The target was fimbrial protein Z, a LuxR/UhpA-family transcriptional regulator from Pectobacteriaceae.

Target sequence: MLSIKPVNRFTLQQGKKKCIFIIDGSSEGFEEYHESIRTHFYNMASSFIIINNSPNHPPVCIDEKTVLISKSAHINSFYKLLDVVHHHDRRLFSPVRLSKSEYAVFQYWSAGYSAETIADLIGLNKKSVLNSKSRLLNKYGVQDKNSLLLIAKIIFKDSVIEEFDSLPKPATDINISHSLI

Starting minibinder sequence: MPFNVFLPDDDEDSIVFLFPAPPRGAEEELEFYLRLGDAVAERFPGFNVLVVQDGKEPYERNAR

A model of the two together, with the target as the first chain:
Amino acid sequence: MLSIKPVNRFTLQQGKKKCIFIIDGSSEGFEEYHESIRTHFYNMASSFIIINNSPNHPPVCIDEKTVLISKSAHINSFYKLLDVVHHHDRRLFSPVRLSKSEYAVFQYWSAGYSAETIADLIGLNKKSVLNSKSRLLNKYGVQDKNSLLLIAKIIFKDSVIEEFDSLPKPATDINISHSLI
Amino acid sequence: MPFNVFLPDDDEDSIVFLFPAPPRGAEEELEFYLRLGDAVAERFPGFNVLVVQDGKEPYERNAR
């Protein structure tokens, strides 16, 4: 087992040194890992790249320093991402923007609420809630709900439930067409 | 803090791979990230590439 000791006062002052942090998004306790690394290293980090164990998808810009990339991506896509974040060409990646209702649906959905309950809570009908989920998939460019759950863990942290689906699923989720309804 | 990370005190930029340290060994995931780290280090020779496995109790390991 390989481990490295905590950063101490000999580590970076703001300035020359820049770090790209690449974090396994499938790890247990990912929310705490990501938040802890972000808290300690934000100023010296040029990017936090989250590895998503999923079918391939284009890189997803979550916020100003956070990008999601599929573990199934071609290695050249990974090299290109590293080049972009190292040179601070963030103008090529804009964070995904959500409407107020999309954000609310996403937050409640990620916390384990049913489409019916979400509709009642925010004053939409059930169909509108389901349409919001479809728009979330399209806006983020991901194909599966587990990718959305990982994105929710990045954005919402404390309110995301891990047990949305209690059965182990392969990266290719055959239950996508079954939907959350 | 679930991760313990020491960064080299030098001028080189770093790419740090972080992955879980599950209760059992994670040799397959470690192997994957070691191989990815080797590929990145070859492609970007000006970077320090560190592969770090989260441990609940920190301990030092000498660099190779």

Nothing was measured experimentally; all structures and binding effects are computational predictions.

The first mutant combined E12K, in a binder loop that grazed target K17, with A39R, at a helix position that grazed target Y79. It was predicted to bind better than the start and became the working design. K12 remained peripheral, while R39 packed against target I75. The longer reach of arginine may explain the gain, though neither mutation was tested alone.

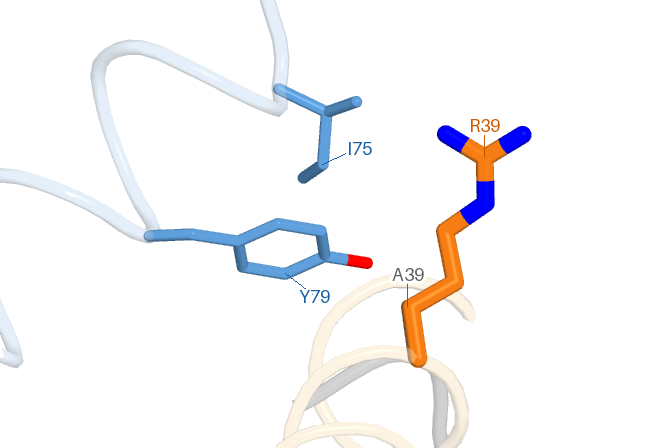
A39R beside target I75 and Y79, with the old side chain gray, the new one orange and target residues blue. In every panel, a dashed line is a polar contact in that particular model; some don't hold up in repeat predictions, and the text doesn't count them.

P2V changed a loop proline resting on target Y33, and F19A a strand residue with little contact beyond a touch on target D24. The resulting binder was modelled to be about as tight as the working design, which was retained. The pose shifted, and V2 formed a backbone hydrogen bond with target S3 while binder F3 left target I37, so gains may have offset losses.

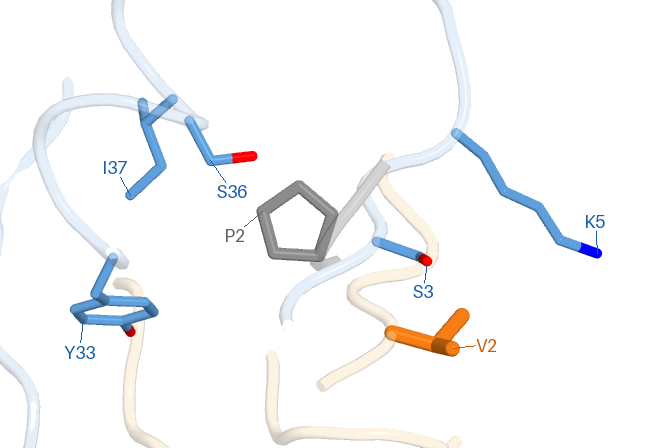
P2V with target S3, K5, Y33, S36 and I37.

V16I altered a strand residue paired with target I20 and I22, and F32Q removed a helix ring from target K71. Predicted binding seemed level with the working design, and neither was kept. I16 added contact with target C19, while Q32 only skimmed the surface. The strand pairing survived, presumably because it depended on backbone atoms.

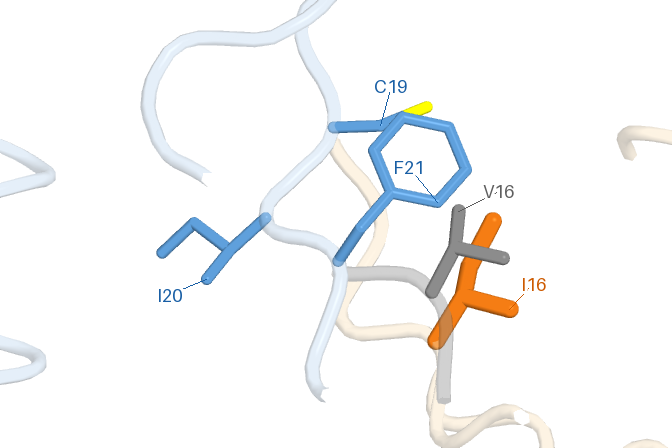
V16I with target C19, I20 and F21.

D13E lengthened a loop residue hydrogen-bonded to the backbone of target K18, and P58N replaced a proline near target I4. The prediction was that this mutant might well bind as before, and it was set aside. E13 bonded to target S46 and H86 instead, apparently an even exchange of polar partners.

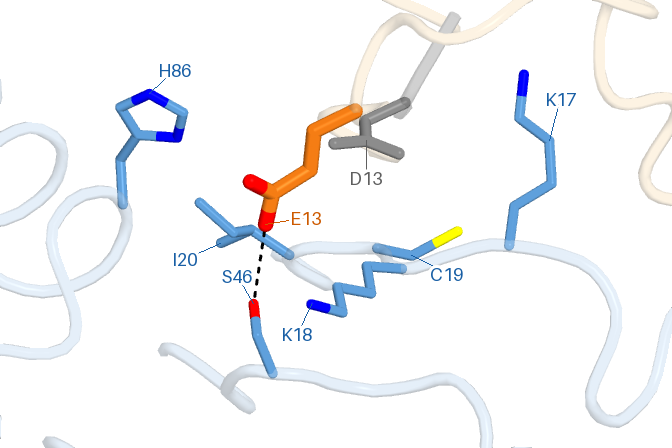
D13E with target K17, K18, C19, I20, S46 and H86.

L18V shortened a strand residue lying against target F21 and I37, and E60A trimmed a loop residue grazing the target's N-terminus. The mutant was computed to bind about as well and was not adopted. V18 lost target F21 and a backbone bond to D24 but touched target Y33 and I37, perhaps preserving enough hydrophobic contact. A60 had no lasting partner.

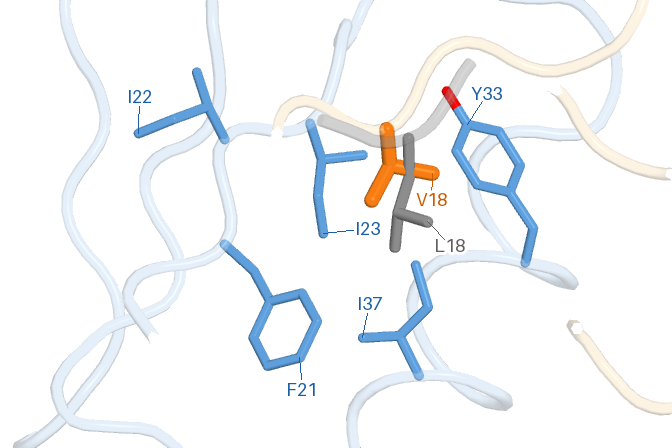
L18V with target F21, I22, I23, Y33 and I37.

F17W enlarged the strand residue seated on target I22 and F78, alongside E60M at the edge of the interface. This gave a binder predicted to be looser than the working design, and it was dropped. W17 kept the same partners and M60 packed against target I4, so the contacts did not explain the loss. Tryptophan may have fitted poorly, but its effect was not isolated.

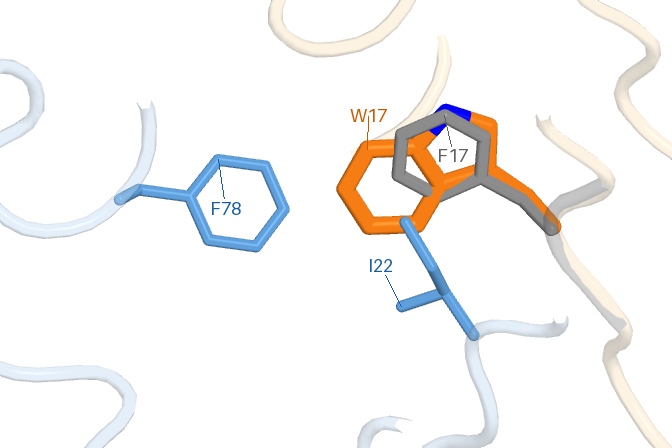
F17W with target I22 and F78.

P20A replaced a loop proline against target S27 and Y33, and V52Q a second-strand residue without a stable target contact. Predicted binding strength seemed higher, and both mutations joined the working design. The A20 backbone hydrogen-bonded to target S27 and E28, and Q52 brushed target Y33, although binder D10 lost its salt bridge to target K17. Unlike proline, alanine has a backbone NH to donate, which plausibly helped extend the pairing, though Q52 may also have contributed.

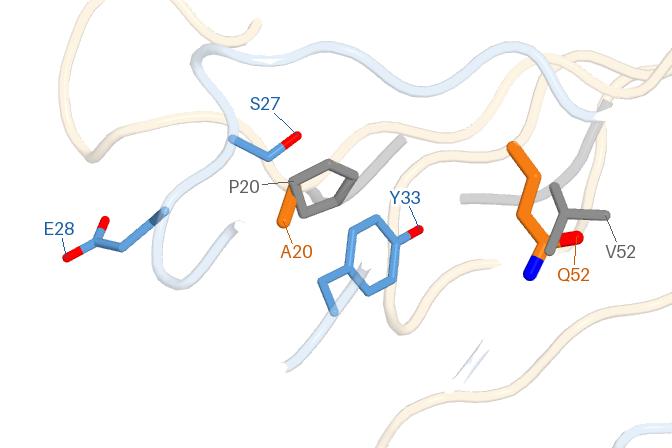
P20A and V52Q with target S27, E28 and Y33.

K12A removed a loop lysine grazing target K17, and Y33H changed the binder's helix tyrosine, which hydrogen-bonded to target D24. With these, the binder was expected to bind much as before, and the working design stood. The pose moved, but H33 still bonded to target D24, suggesting that either polar ring could serve.

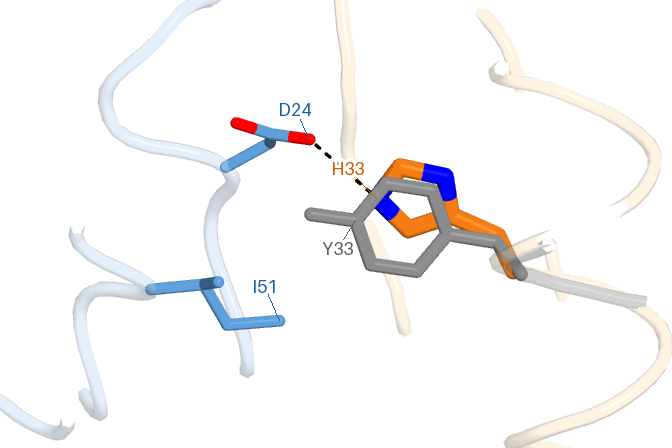
Binder Y33H with target D24 and I51.

F6A removed a loop ring from target I4 and P6, while E29L replaced a helix glutamate that formed a salt bridge with target K71 but sat near the like charge of target D24. The mutant was predicted to bind better and became the working design. A6 made no persistent contact, and L29 packed against target D24. Relief of charge repulsion probably outweighed the lost contacts, although the mutations were not separated.

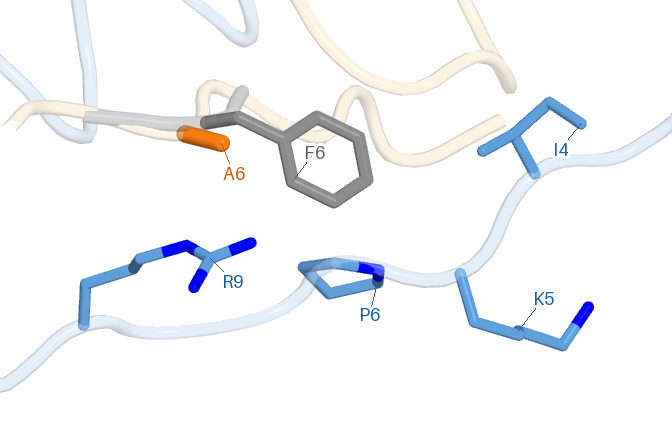
F6A with target I4, K5, P6 and R9.

R35S shortened a helix residue touching target L180, and F47A a loop residue resting on target H86. The resulting binder was computed to be about as tight as the working design, which stayed unchanged. Both contacts disappeared, as did that of binder F44 with target Y79, suggesting that they contributed little.

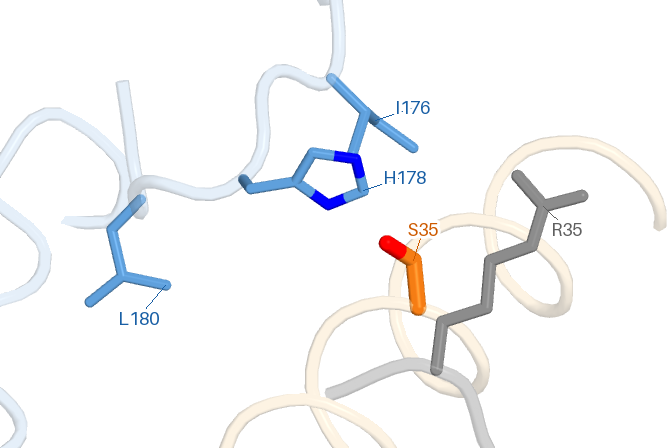
R35S with target I176, H178 and L180.

V16F placed a ring on the strand paired with target I20 and I22, and L29Y placed another where leucine met target D24. Modelled affinity seemed level, and neither was carried forward. F16 reached target C19 and F21, and Y29 bonded to the backbone of target S26. Binder L7 and L18 lost target C19 and F21 respectively, so F16 may merely have taken over their contacts.

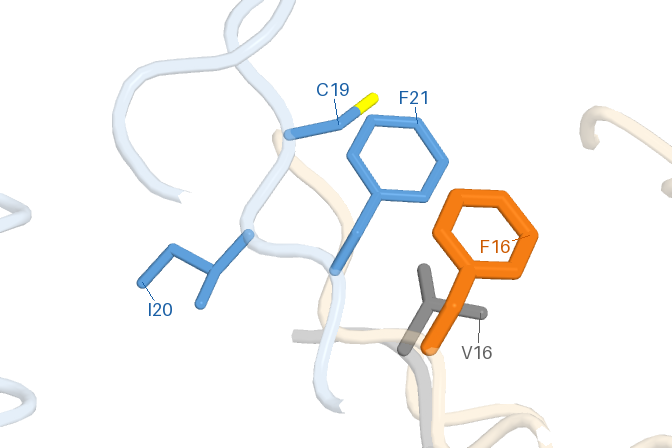
V16F with target C19, I20 and F21.

A20S added a hydroxyl to the loop residue bonded to target S27 and E28, while R35S again removed the arginine on target L180. By prediction, the mutant might well bind just as before, and it was not kept. S35 lost contact, but S20 retained both backbone bonds, consistent with the main chain mattering most there.

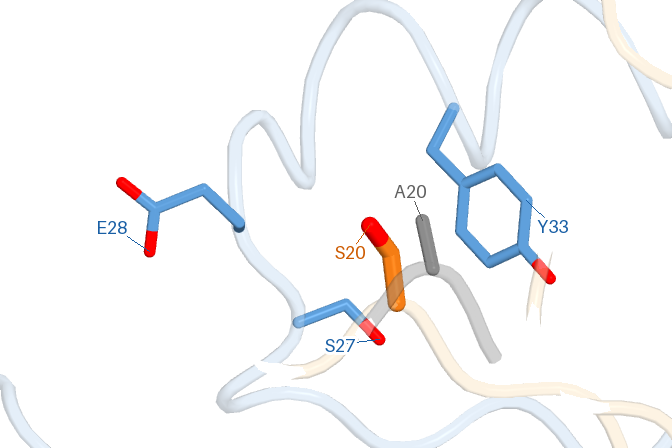
A20S with target S27, E28 and Y33.

F3Q replaced a loop ring on target Y33, S36 and I37, and F17I the strand ring on target I22 and F78. The mutant was predicted to bind about as well, leaving the working design in place. Q3 disengaged and I17 held only target I22. The contacts did not explain why these losses were tolerated.

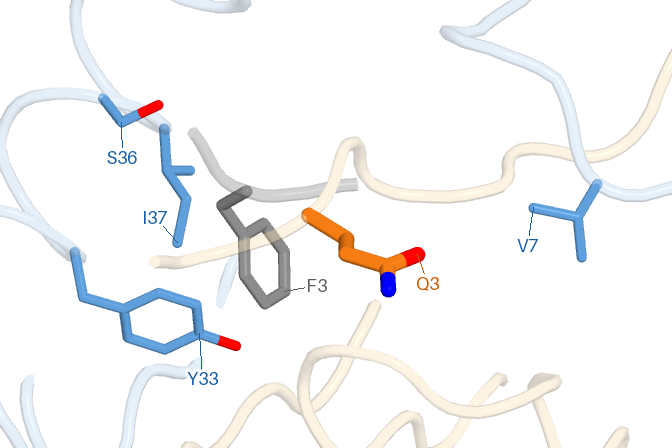
F3Q with target V7, Y33, S36 and I37.

A6W enlarged a loop residue with no regular partner, and binder Y33H revisited the hydrogen bond to target D24. This binder was modelled to be about as tight as the working design and was set aside. W6 found no stable contact, while H33 kept target D24 but lost target I51, which was probably a minor partner.

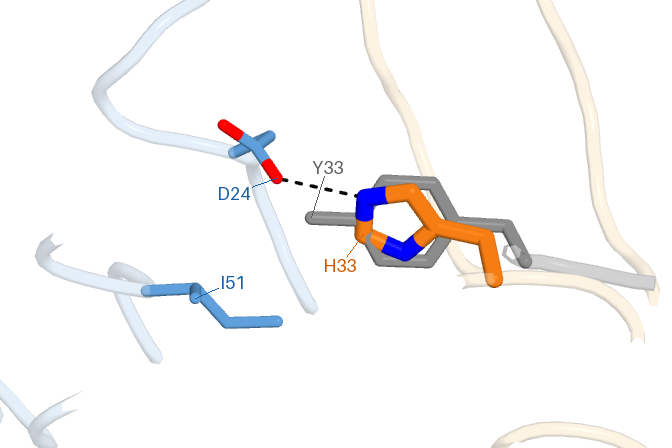
Binder Y33H with target D24 and I51.

F3V and F47L made two loop rings aliphatic, the former on target Y33, S36 and I37 and the latter on target H86. Computed binding strength seemed unchanged, and neither was adopted. Both smaller residues kept those partners, suggesting that neither site required an aromatic ring.

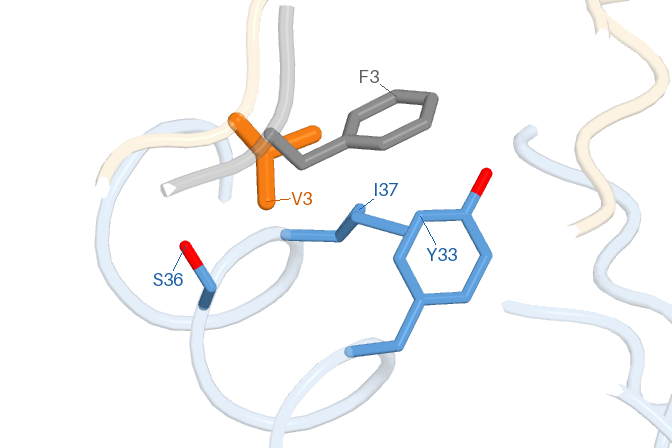
F3V with target Y33, S36 and I37.

D10N neutralized a loop residue grazing target K17, and L29R put a positive charge where leucine touched target D24. With both, the binder was expected to bind about as avidly, so the working design stood. N10 made a backbone hydrogen bond to target K17, and R29 a salt bridge with target D24. Avoiding a negative charge at binder position 29 apparently mattered more than supplying a positive one.

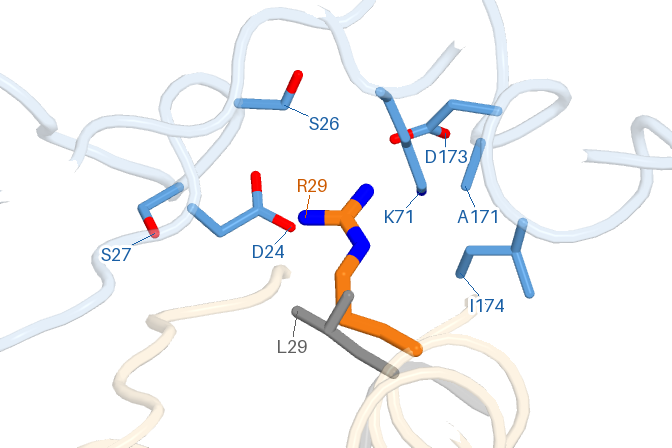
L29R with target D24, S26, S27, K71 and nearby residues.

R39M replaced the helix arginine, by then hydrogen-bonded to the backbone of target S179, and F44D the loop ring lying on target Y79, L82 and D83. The mutant was predicted to bind far worse and was rejected. It could not be placed reliably on the target, so its contacts were unknown. A carboxylate facing hydrophobic residues and target D83 was a likely cause, but losing R39 could also have mattered.

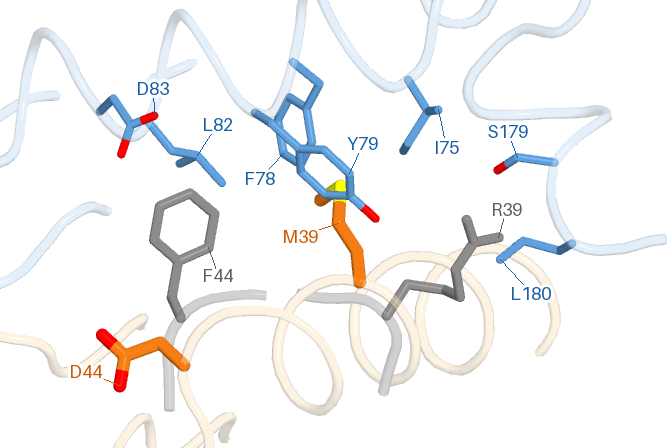
R39M and F44D laid onto the earlier design's pose, with target I75, F78, Y79, L82, D83, S179 and L180.

D13E again extended the loop residue on target K18, and F32W enlarged the helix ring touching target K71, I176, S177 and L180. The resulting binder was predicted to be about as tight as the working design and was not kept. E13 bonded to target H86, W32 retained only target K71 and L180, and binder A20 lost its bond to target E28. The extra bulk seemed to bring no additional packing.

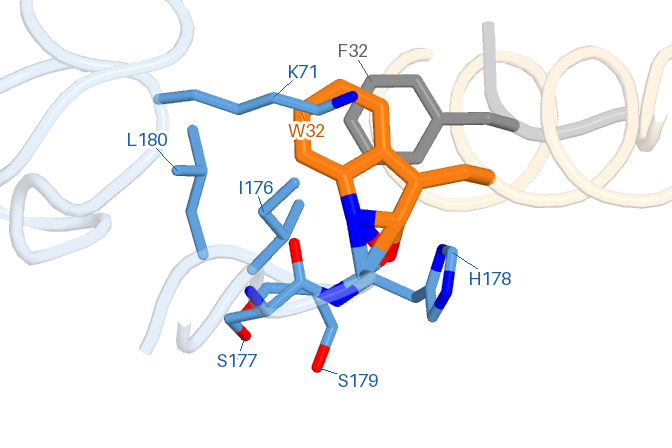
F32W with target K71, I176, S177, H178, S179 and L180.

The best design overall carried F6A, E12K, P20A, E29L, A39R and V52Q. It was predicted to bind far better than the start, with a confidently modelled interface.

Final sequence: MPFNVALPDDDKDSIVFLFAAPPRGAEELLEFYLRLGDRVAERFPGFNVLVQQDGKEPYERNAR

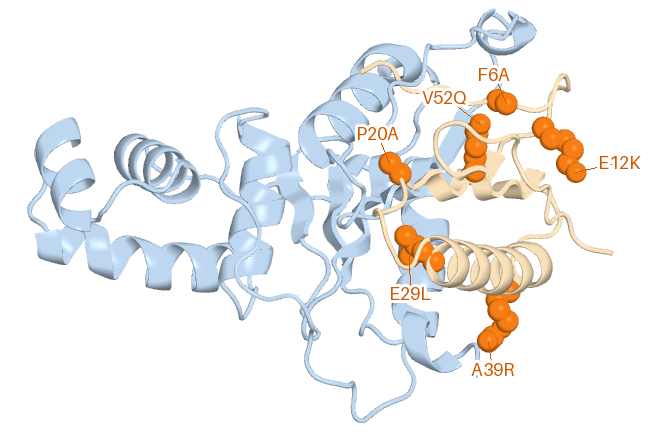
The final complex, with the target pale blue, the binder pale orange and side chains differing from the start as orange spheres.

The predictions favored a binder whose residues 14 to 18 paired, backbone to backbone, with target K18 to D24, followed by alanine or serine at position 20 to bond with target S27 and E28. The strand accepted several hydrophobic side chains, including phenylalanine or isoleucine at 17. Alongside it, binder L36, V40 and F44 covered the hydrophobic patch of target F78, Y79 and L82, and binder R43 paired with target D83, although positions 36, 40 and 43 were never varied.

Near target D24, the favored binder had a hydrogen-bonding ring at 33 and a non-acidic residue at 29, where leucine, tyrosine and arginine all served. Binder positions 3, 32, 35 and 47 were tolerant. With the caveat that every mutation came paired with another, the predictions favored keeping R39 and F44 and avoiding proline at 20, glutamate at 29, tryptophan at 17 and, above all, aspartate at 44 together with methionine at 39.